User: The target is a DUF2141 domain-containing protein from Flavobacteriales, possibly just one domain of it: MKKIISFFTFLFCSLVFAQTQPKEFTLNIENLKGVDGFLKIDIYRNVENYTRGINAYKSFYIRVEDKEKYQLSIKDFPNNYYAIKVFLDTNHNKVLDKTWIGIRKEPYAFSGNTKPYFREPTFEEAKILIDDSNREITMKLK

The starting binder is a nanobody: QVQLQESGGGLVQAGGSLRLSCAASGSISDITIAGWYRQAPGKQREFVAISYGGKIIYAGSVKGRFTISRDNAKNTVYLQMNSLEPEDTAVYYCNVNRYQEEYWGQGTQVTVSA

The two are predicted to dock like this:
Amino acid sequence: MKKIISFFTFLFCSLVFAQTQPKEFTLNIENLKGVDGFLKIDIYRNVENYTRGINAYKSFYIRVEDKEKYQLSIKDFPNNYYAIKVFLDTNHNKVLDKTWIGIRKEPYAFSGNTKPYFREPTFEEAKILIDDSNREITMKLK
Amino acid sequence: QVQLQESGGGLVQAGGSLRLSCAASGSISDITIAGWYRQAPGKQREFVAISYGGKIIYAGSVKGRFTISRDNAKNTVYLQMNSLEPEDTAVYYCNVNRYQEEYWGQGTQVTVSA
């Protein structure tokens, strides 16, 4: 009786380990135009943080030189809804300045299918689903 | 994975000096970019200093007064602030990259009295 219970406990732990595979998310950024700078990528999970531009779920700041495309691979990325902001930061301020967007024409992109011309998309407009069937997306800077 | 703890803030008279420290958990040898930013009340966060690839860049308002450095053995990034002015009053944030991922500290208050 007691030996059989210990055997089942050991087998159960082995099965739990076999189910833990990392889930990668792949983000392709296109149209970098060979501009030298830092690619800033902020990924948000809620409307408050997205709207305020703070406390992103994950943030990346990547040196790029003379590139047209960049691929970012993120390990252990849970299934969820996300909103993604991307821009090339050329002055090290780490902020997509709305005034500077029009004047400096810093390349930028937001996730989602809605592309407003004169404002940033809302969280609902930028929101995308990343799940087991959709773990690679492409964003083209403009 | 990376946790940052700033220290060394406080109250100082104009003309004085402070040294901010930012201790990183894990190995700082994986830190490819280190920087300092500051935010005064009611203002946008602004760039102070950044170090990457052997290059160091300062904001114009602090150039010649502030020095960024790091000590890999202590896993620590520093900001030496000399000739402090009341306009330097802000919360100062440490910012680093480990590989490609960016991390922020919680900030330390610096107050410069006239």

Where do they meet?

Model: At target strands carrying Phe38, Lys40, Asp42, Lys58 through Arg63, Tyr70 and Leu72, and at the loop from Asn91 to Lys94. The binder's CDR3 pairs with the Ser59–Tyr61 backbone, CDR1 and CDR2 meet Phe38, and its framework lies against the loop. Numbering is sequential along each chain, not an antibody scheme. All structures and outcomes here are computed rather than measured. Each round makes substitutions in the reference, the best binder so far.

User: How does Ile33→Tyr + Tyr52→Phe + Gln100→Tyr affect the favourability of binding?

Model: It is predicted to fall sharply. In the reference, binder Ile33 and Tyr52 rest on target Phe38, while binder Gln100 hydrogen-bonds to target Tyr70. The added rings may crowd the interface, but the variant has no reliable pose to check.

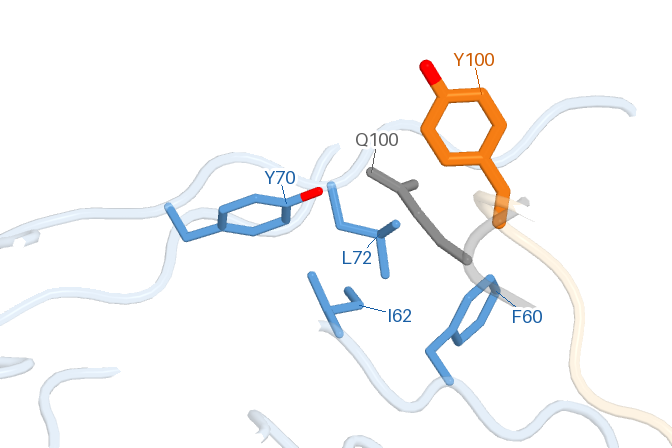
Gln100→Tyr laid onto the reference pose near target Phe60, Ile62 and Tyr70, with the old side chain gray, the new orange and target residues blue. Throughout, dashed lines are the polar contacts of just the one model drawn; the discussion ignores those that don't recur across predictions.

User: Is Tyr52→Phe + Ile57→Thr bad news for binding?

Model: Yes, predicted binding suffers badly. Phenylalanine keeps the ring that meets target Phe38 but lacks the hydroxyl, and threonine shortens a side chain that only grazes target His92. With no dependable pose, the contacts don't explain so large a loss.

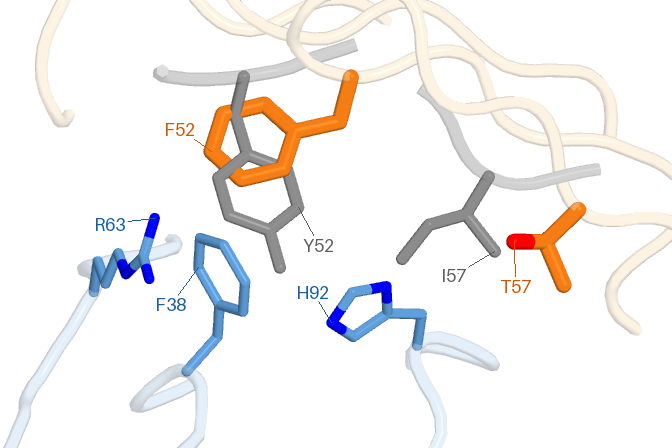
Tyr52→Phe + Ile57→Thr with target Phe38, Arg63 and His92.

User: Does Ile57→Val + Asn95→Ser + Asn97→Arg retain less affinity than the reference?

Model: Yes, far less is predicted, and the placement is uncertain. In CDR3, Asn95 hydrogen-bonds to target Lys94 and Asn97 to the target's Tyr61 backbone. Serine may not reach as far, and arginine brings positive charge toward a lysine-rich surface.

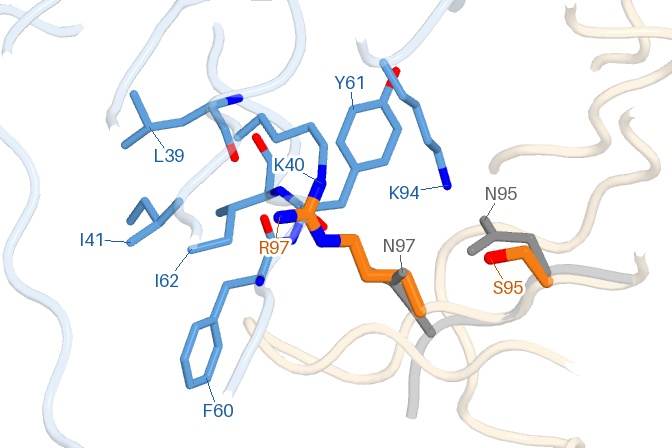
Asn97→Arg + Asn95→Ser laid onto the reference pose near target Lys40, Tyr61 and Lys94.

User: Is the binder worse after Ile57→Val + Asn95→Arg + Glu102→Thr?

Model: Yes, it is predicted to bind much worse, with no trustworthy pose. CDR3's Glu102 forms salt bridges with target Lys40 and Lys94. Threonine cannot, and arginine at 95 would likely repel that same Lys94.

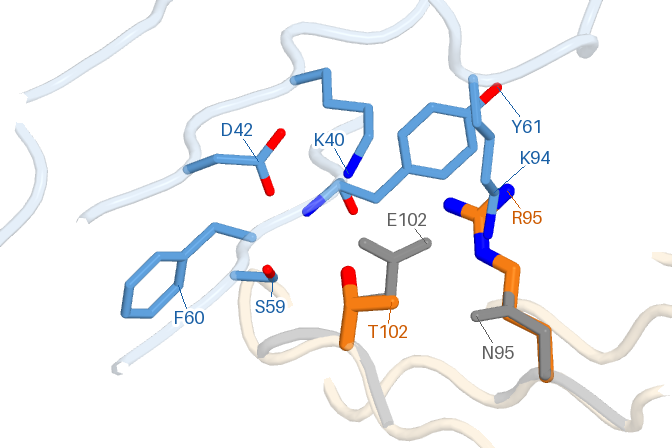
Glu102→Thr + Asn95→Arg laid onto the reference pose near target Lys40, Asp42 and Lys94.

User: Explain what Ile50→Pro + Tyr52→Arg does to binding.

Model: It severely impairs modelled binding. These CDR2 residues sit against target His92 and Phe38, respectively. Proline could distort the binder's strand, and arginine replaces an aromatic partner with a charge, though no convincing pose emerges to confirm either idea.

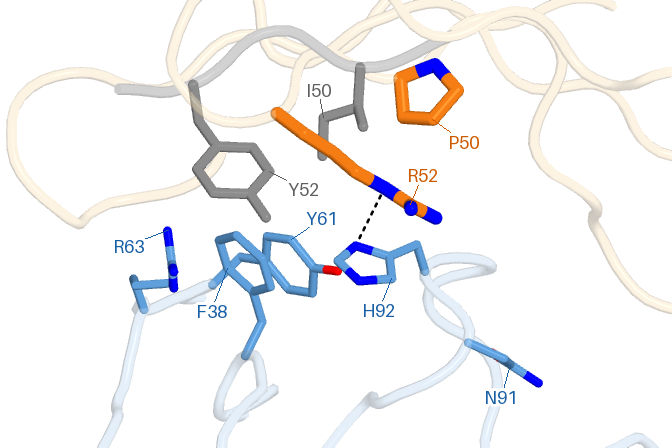
Tyr52→Arg + Ile50→Pro with target Phe38, Arg63 and His92.

User: Does Asp30→Ser + Asn97→Thr improve binding, or is it a liability?

Model: It improves predicted binding and becomes the reference. Position 30, in CDR1, has no stable target contact either way. Binder Thr97 gives up asparagine's hydrogen bond and only brushes target Tyr61, while binder Ile33 now leans on that tyrosine. The bond appears dispensable, but neither substitution can be credited alone.

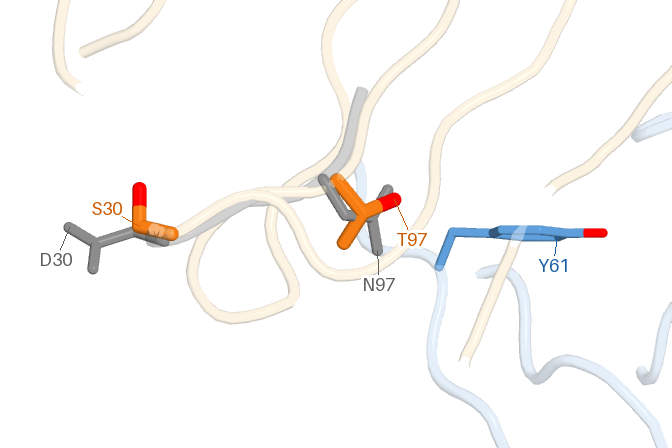
Asn97→Thr + Asp30→Ser with target Tyr61.

User: What happens to the favourability of binding with Ile33→Phe + Glu102→Asp?

Model: It goes down in the prediction. Binder Phe33 keeps target Phe38 and Tyr61 and also reaches Lys94. The shorter Asp102 holds the salt bridge to target Lys94 but loses Lys40 and Phe60, and binder Ile57 slips off target His92. Glutamate's extra reach may matter here.

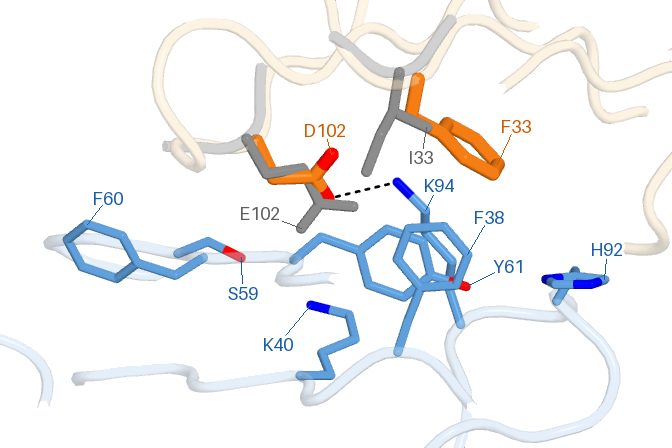
Glu102→Asp + Ile33→Phe with target Phe38, Lys40, Phe60 and Lys94.

User: Is Ile57→Glu + Gln100→Val bad news for binding?

Model: No, predicted binding rises, and both are carried forward. Binder Glu57 still lies against target His92 and adds a hydrogen bond to it. Binder Val100 loses the bond to target Tyr70, but keeps the Tyr61 backbone pairing and nestles against Phe60 as well as Ile62. A polar partner for histidine and a nonpolar one for that greasy patch could each help.

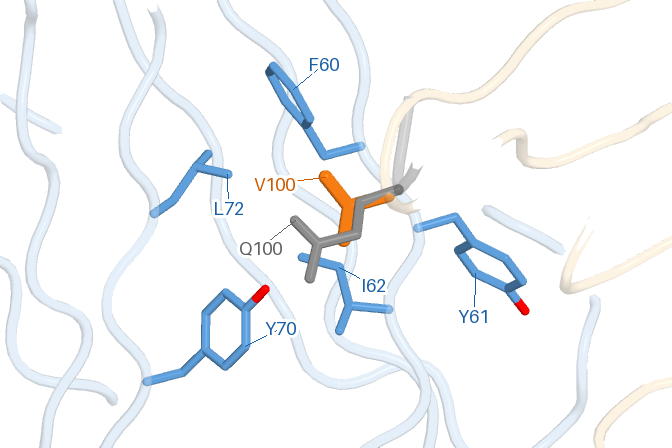
Gln100→Val with target Phe60, Tyr61, Ile62 and Tyr70.

User: Does Tyr52→Arg + Thr97→Ser retain less affinity than the reference?

Model: Yes, much less by prediction, and its pose is unresolved. Binder Tyr52 now lies against target Arg63 as well as Phe38, so arginine there would face a like charge. Binder Thr97 hardly meets target Tyr61, making position 52 the likelier cause, though it isn't isolated.

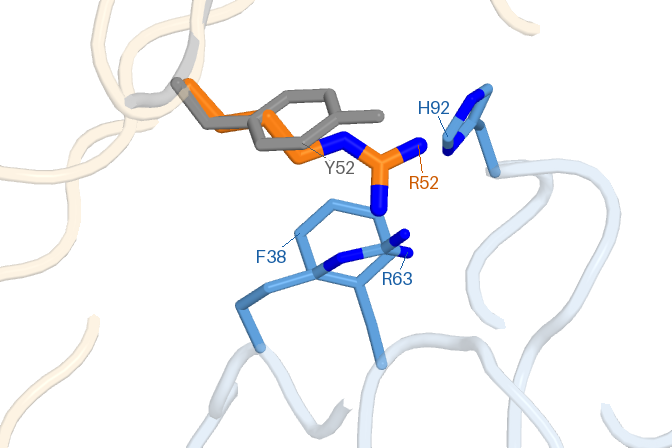
Tyr52→Arg laid onto the reference pose near target Phe38, Arg63 and His92.

User: Is the binder worse after Thr32→Glu + Ile33→Thr + Tyr99→Arg?

Model: No, it is predicted to bind better, and becomes the reference. Binder positions 32 and 99 make no lasting target contact before or after. Binder Thr33 keeps target Phe38 but releases Tyr61, and binder Val100 leaves target Phe60. These contacts don't account for the gain.

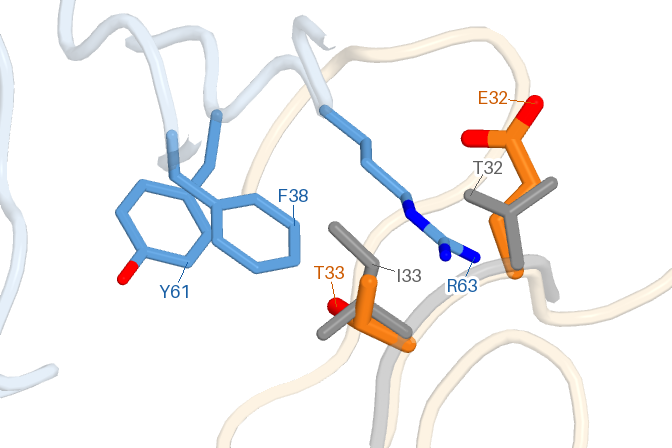
Ile33→Thr + Thr32→Glu with target Phe38, Tyr61 and Arg63.

User: Explain what Lys55→Tyr + Glu101→Phe does to binding.

Model: It greatly impairs predicted binding, leaving no credible pose. Tyrosine removes a CDR2 positive charge near target Arg63, which seems helpful in principle. But CDR3's Glu101 forms a salt bridge with target Lys58 while resting on Phe60, and phenylalanine cannot replace that charge pairing.

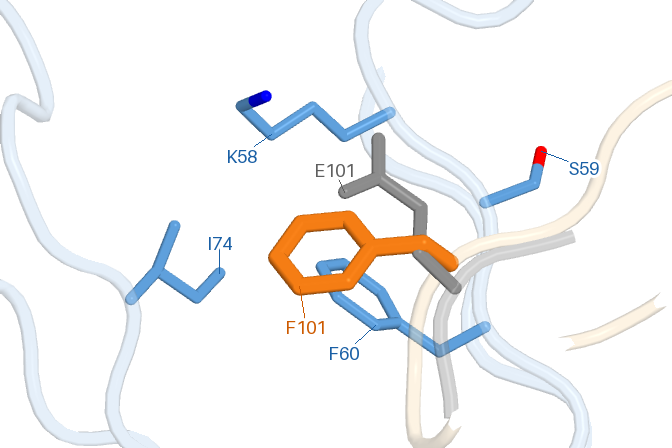
Glu101→Phe laid onto the reference pose near target Lys58, Ser59 and Phe60.

User: Does Thr33→Ser + Ile50→Val + Glu102→Asp improve binding, or is it a liability?

Model: It's a major liability in the model, and the binder's position is unclear. Each side chain loses a carbon: 33 against target Phe38, 50 against His92, and 102 between Lys40 and Lys94. Trimming them together may loosen the fit.

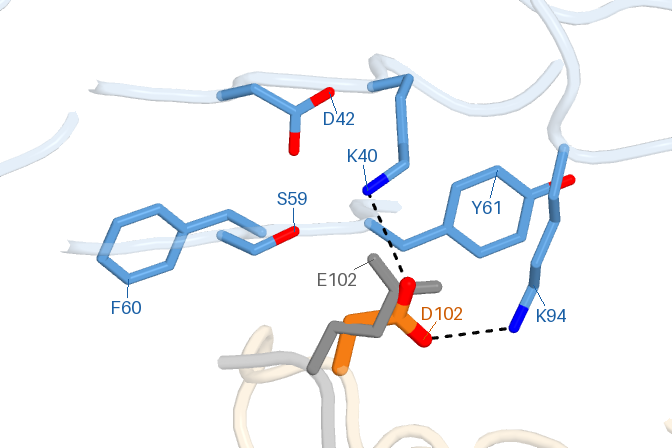
Glu102→Asp with target Lys40, Asp42, Phe60 and Lys94.

User: How is the favourability of binding affected by Tyr52→Val + Glu101→Trp?

Model: It is predicted to drop steeply, without a settled pose. Valine lacks the breadth of binder Tyr52, which now spans target Phe38, Arg63 and His92. Tryptophan forfeits the salt bridge to target Lys58. Either loss could be responsible.

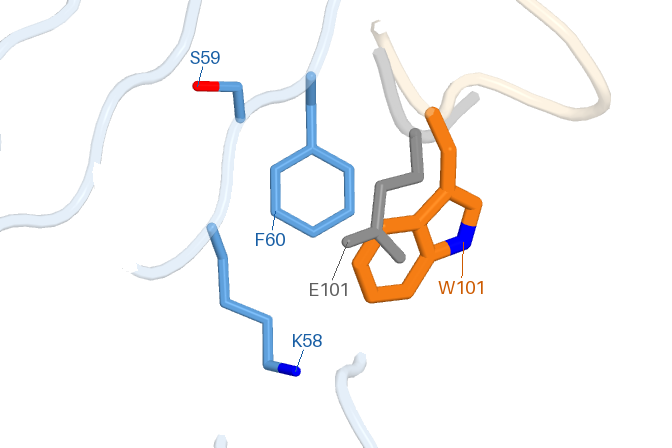
Glu101→Trp with target Lys58, Ser59 and Phe60.

User: Is Thr33→Val + Val100→Pro bad news for binding?

Model: Yes, predicted binding suffers. Binder Val33 adds target Tyr61 to its Phe38 contact. Binder Pro100 keeps the Tyr61 backbone bond and Ile62, and also reaches target Phe60 and Leu72. The wider contact leaves the decline unexplained, although proline might strain CDR3.

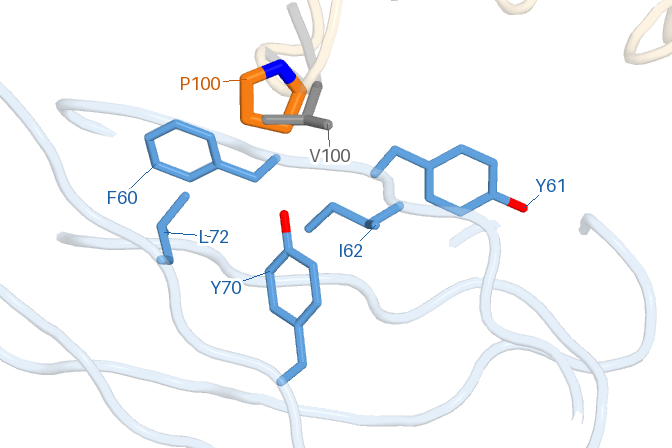
Val100→Pro with target Phe60, Tyr61, Ile62 and Leu72.

User: Does Thr33→Arg + Ile50→Val retain less affinity than the reference?

Model: Yes, far less is expected. Binder Arg33 trades target Phe38 for Tyr61 and puts its charge near Lys94, while the smaller Val50 scarcely reaches target His92. Binder Tyr52 and Lys55 also move away from target Arg63. Repulsion and looser packing plausibly both contribute.

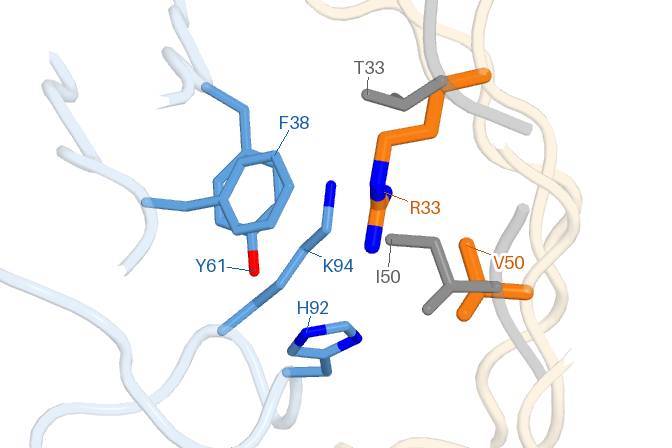
Thr33→Arg + Ile50→Val with target Phe38, Tyr61, His92 and Lys94.

User: Is the binder worse after Gly53→Pro + Asn95→Tyr + Glu102→Lys?

Model: Yes, predicted binding is much worse, and no pose is reliable. Lysine at 102 would turn attraction to target Lys40 and Lys94 into repulsion. Tyrosine replaces Asn95's compact hydrogen-bonding group with a ring, and proline stiffens CDR2 where Gly53 skims target Arg63.

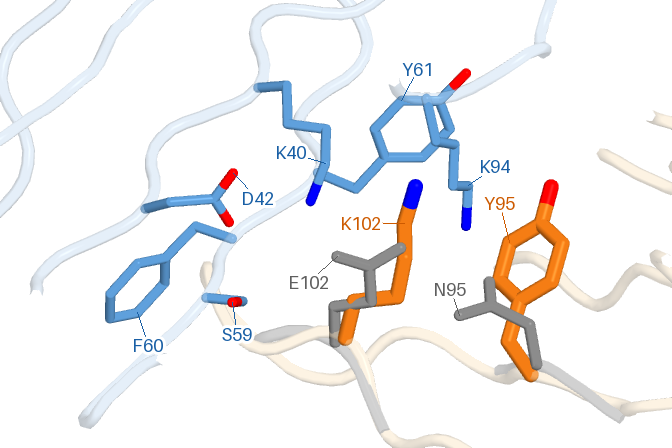
Glu102→Lys + Asn95→Tyr laid onto the reference pose near target Lys40, Asp42 and Lys94.

User: Which design is best overall?

Model: The one carrying Asp30→Ser + Thr32→Glu + Ile33→Thr + Ile57→Glu + Asn97→Thr + Tyr99→Arg + Gln100→Val. It is predicted to bind far better than the start, with a confidently modelled interface.

Its sequence is: QVQLQESGGGLVQAGGSLRLSCAASGSISSIETAGWYRQAPGKQREFVAISYGGKIEYAGSVKGRFTISRDNAKNTVYLQMNSLEPEDTAVYYCNVTRRVEEYWGQGTQVTVSA

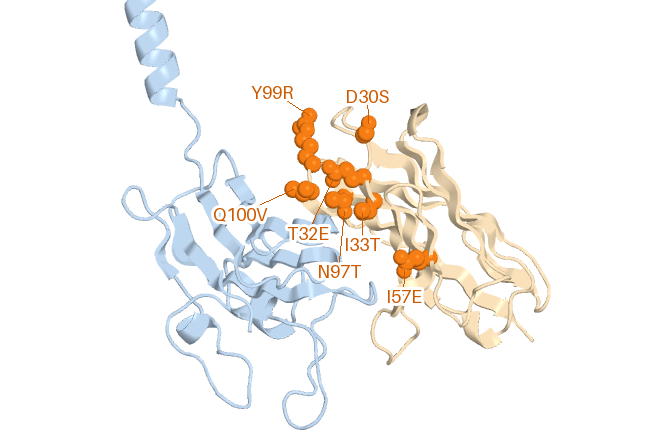
The whole final complex, with the target pale blue, the binder pale orange and side chains that differ from the start as orange spheres.

User: What does this target want from a binder?

Model: The predictions favor a CDR3 that pairs with the target's Ser59–Tyr61 backbone and answers its lysines: Glu101 for Lys58, Glu102 for Lys40 and Lys94, and Asn95 as a neutral hydrogen-bond partner for Lys94. A compact, nonpolar Val100 suits target Ile62.

Around target Phe38, they favor binder Tyr52 and a modest side chain such as threonine at 33. Target His92 is held by binder Phe47, Ile50 and hydrogen-bonding Glu57. Framework Tyr37 and Trp104, never varied, also support the target loop.

They disfavor positive charge at binder positions 33, 52, 95, 97 and 102, aromatic rings at 101, shortening Ile50 or Glu102, and proline at 50, 53 or 100. Since every substitution comes with others, these preferences are inferred from combinations.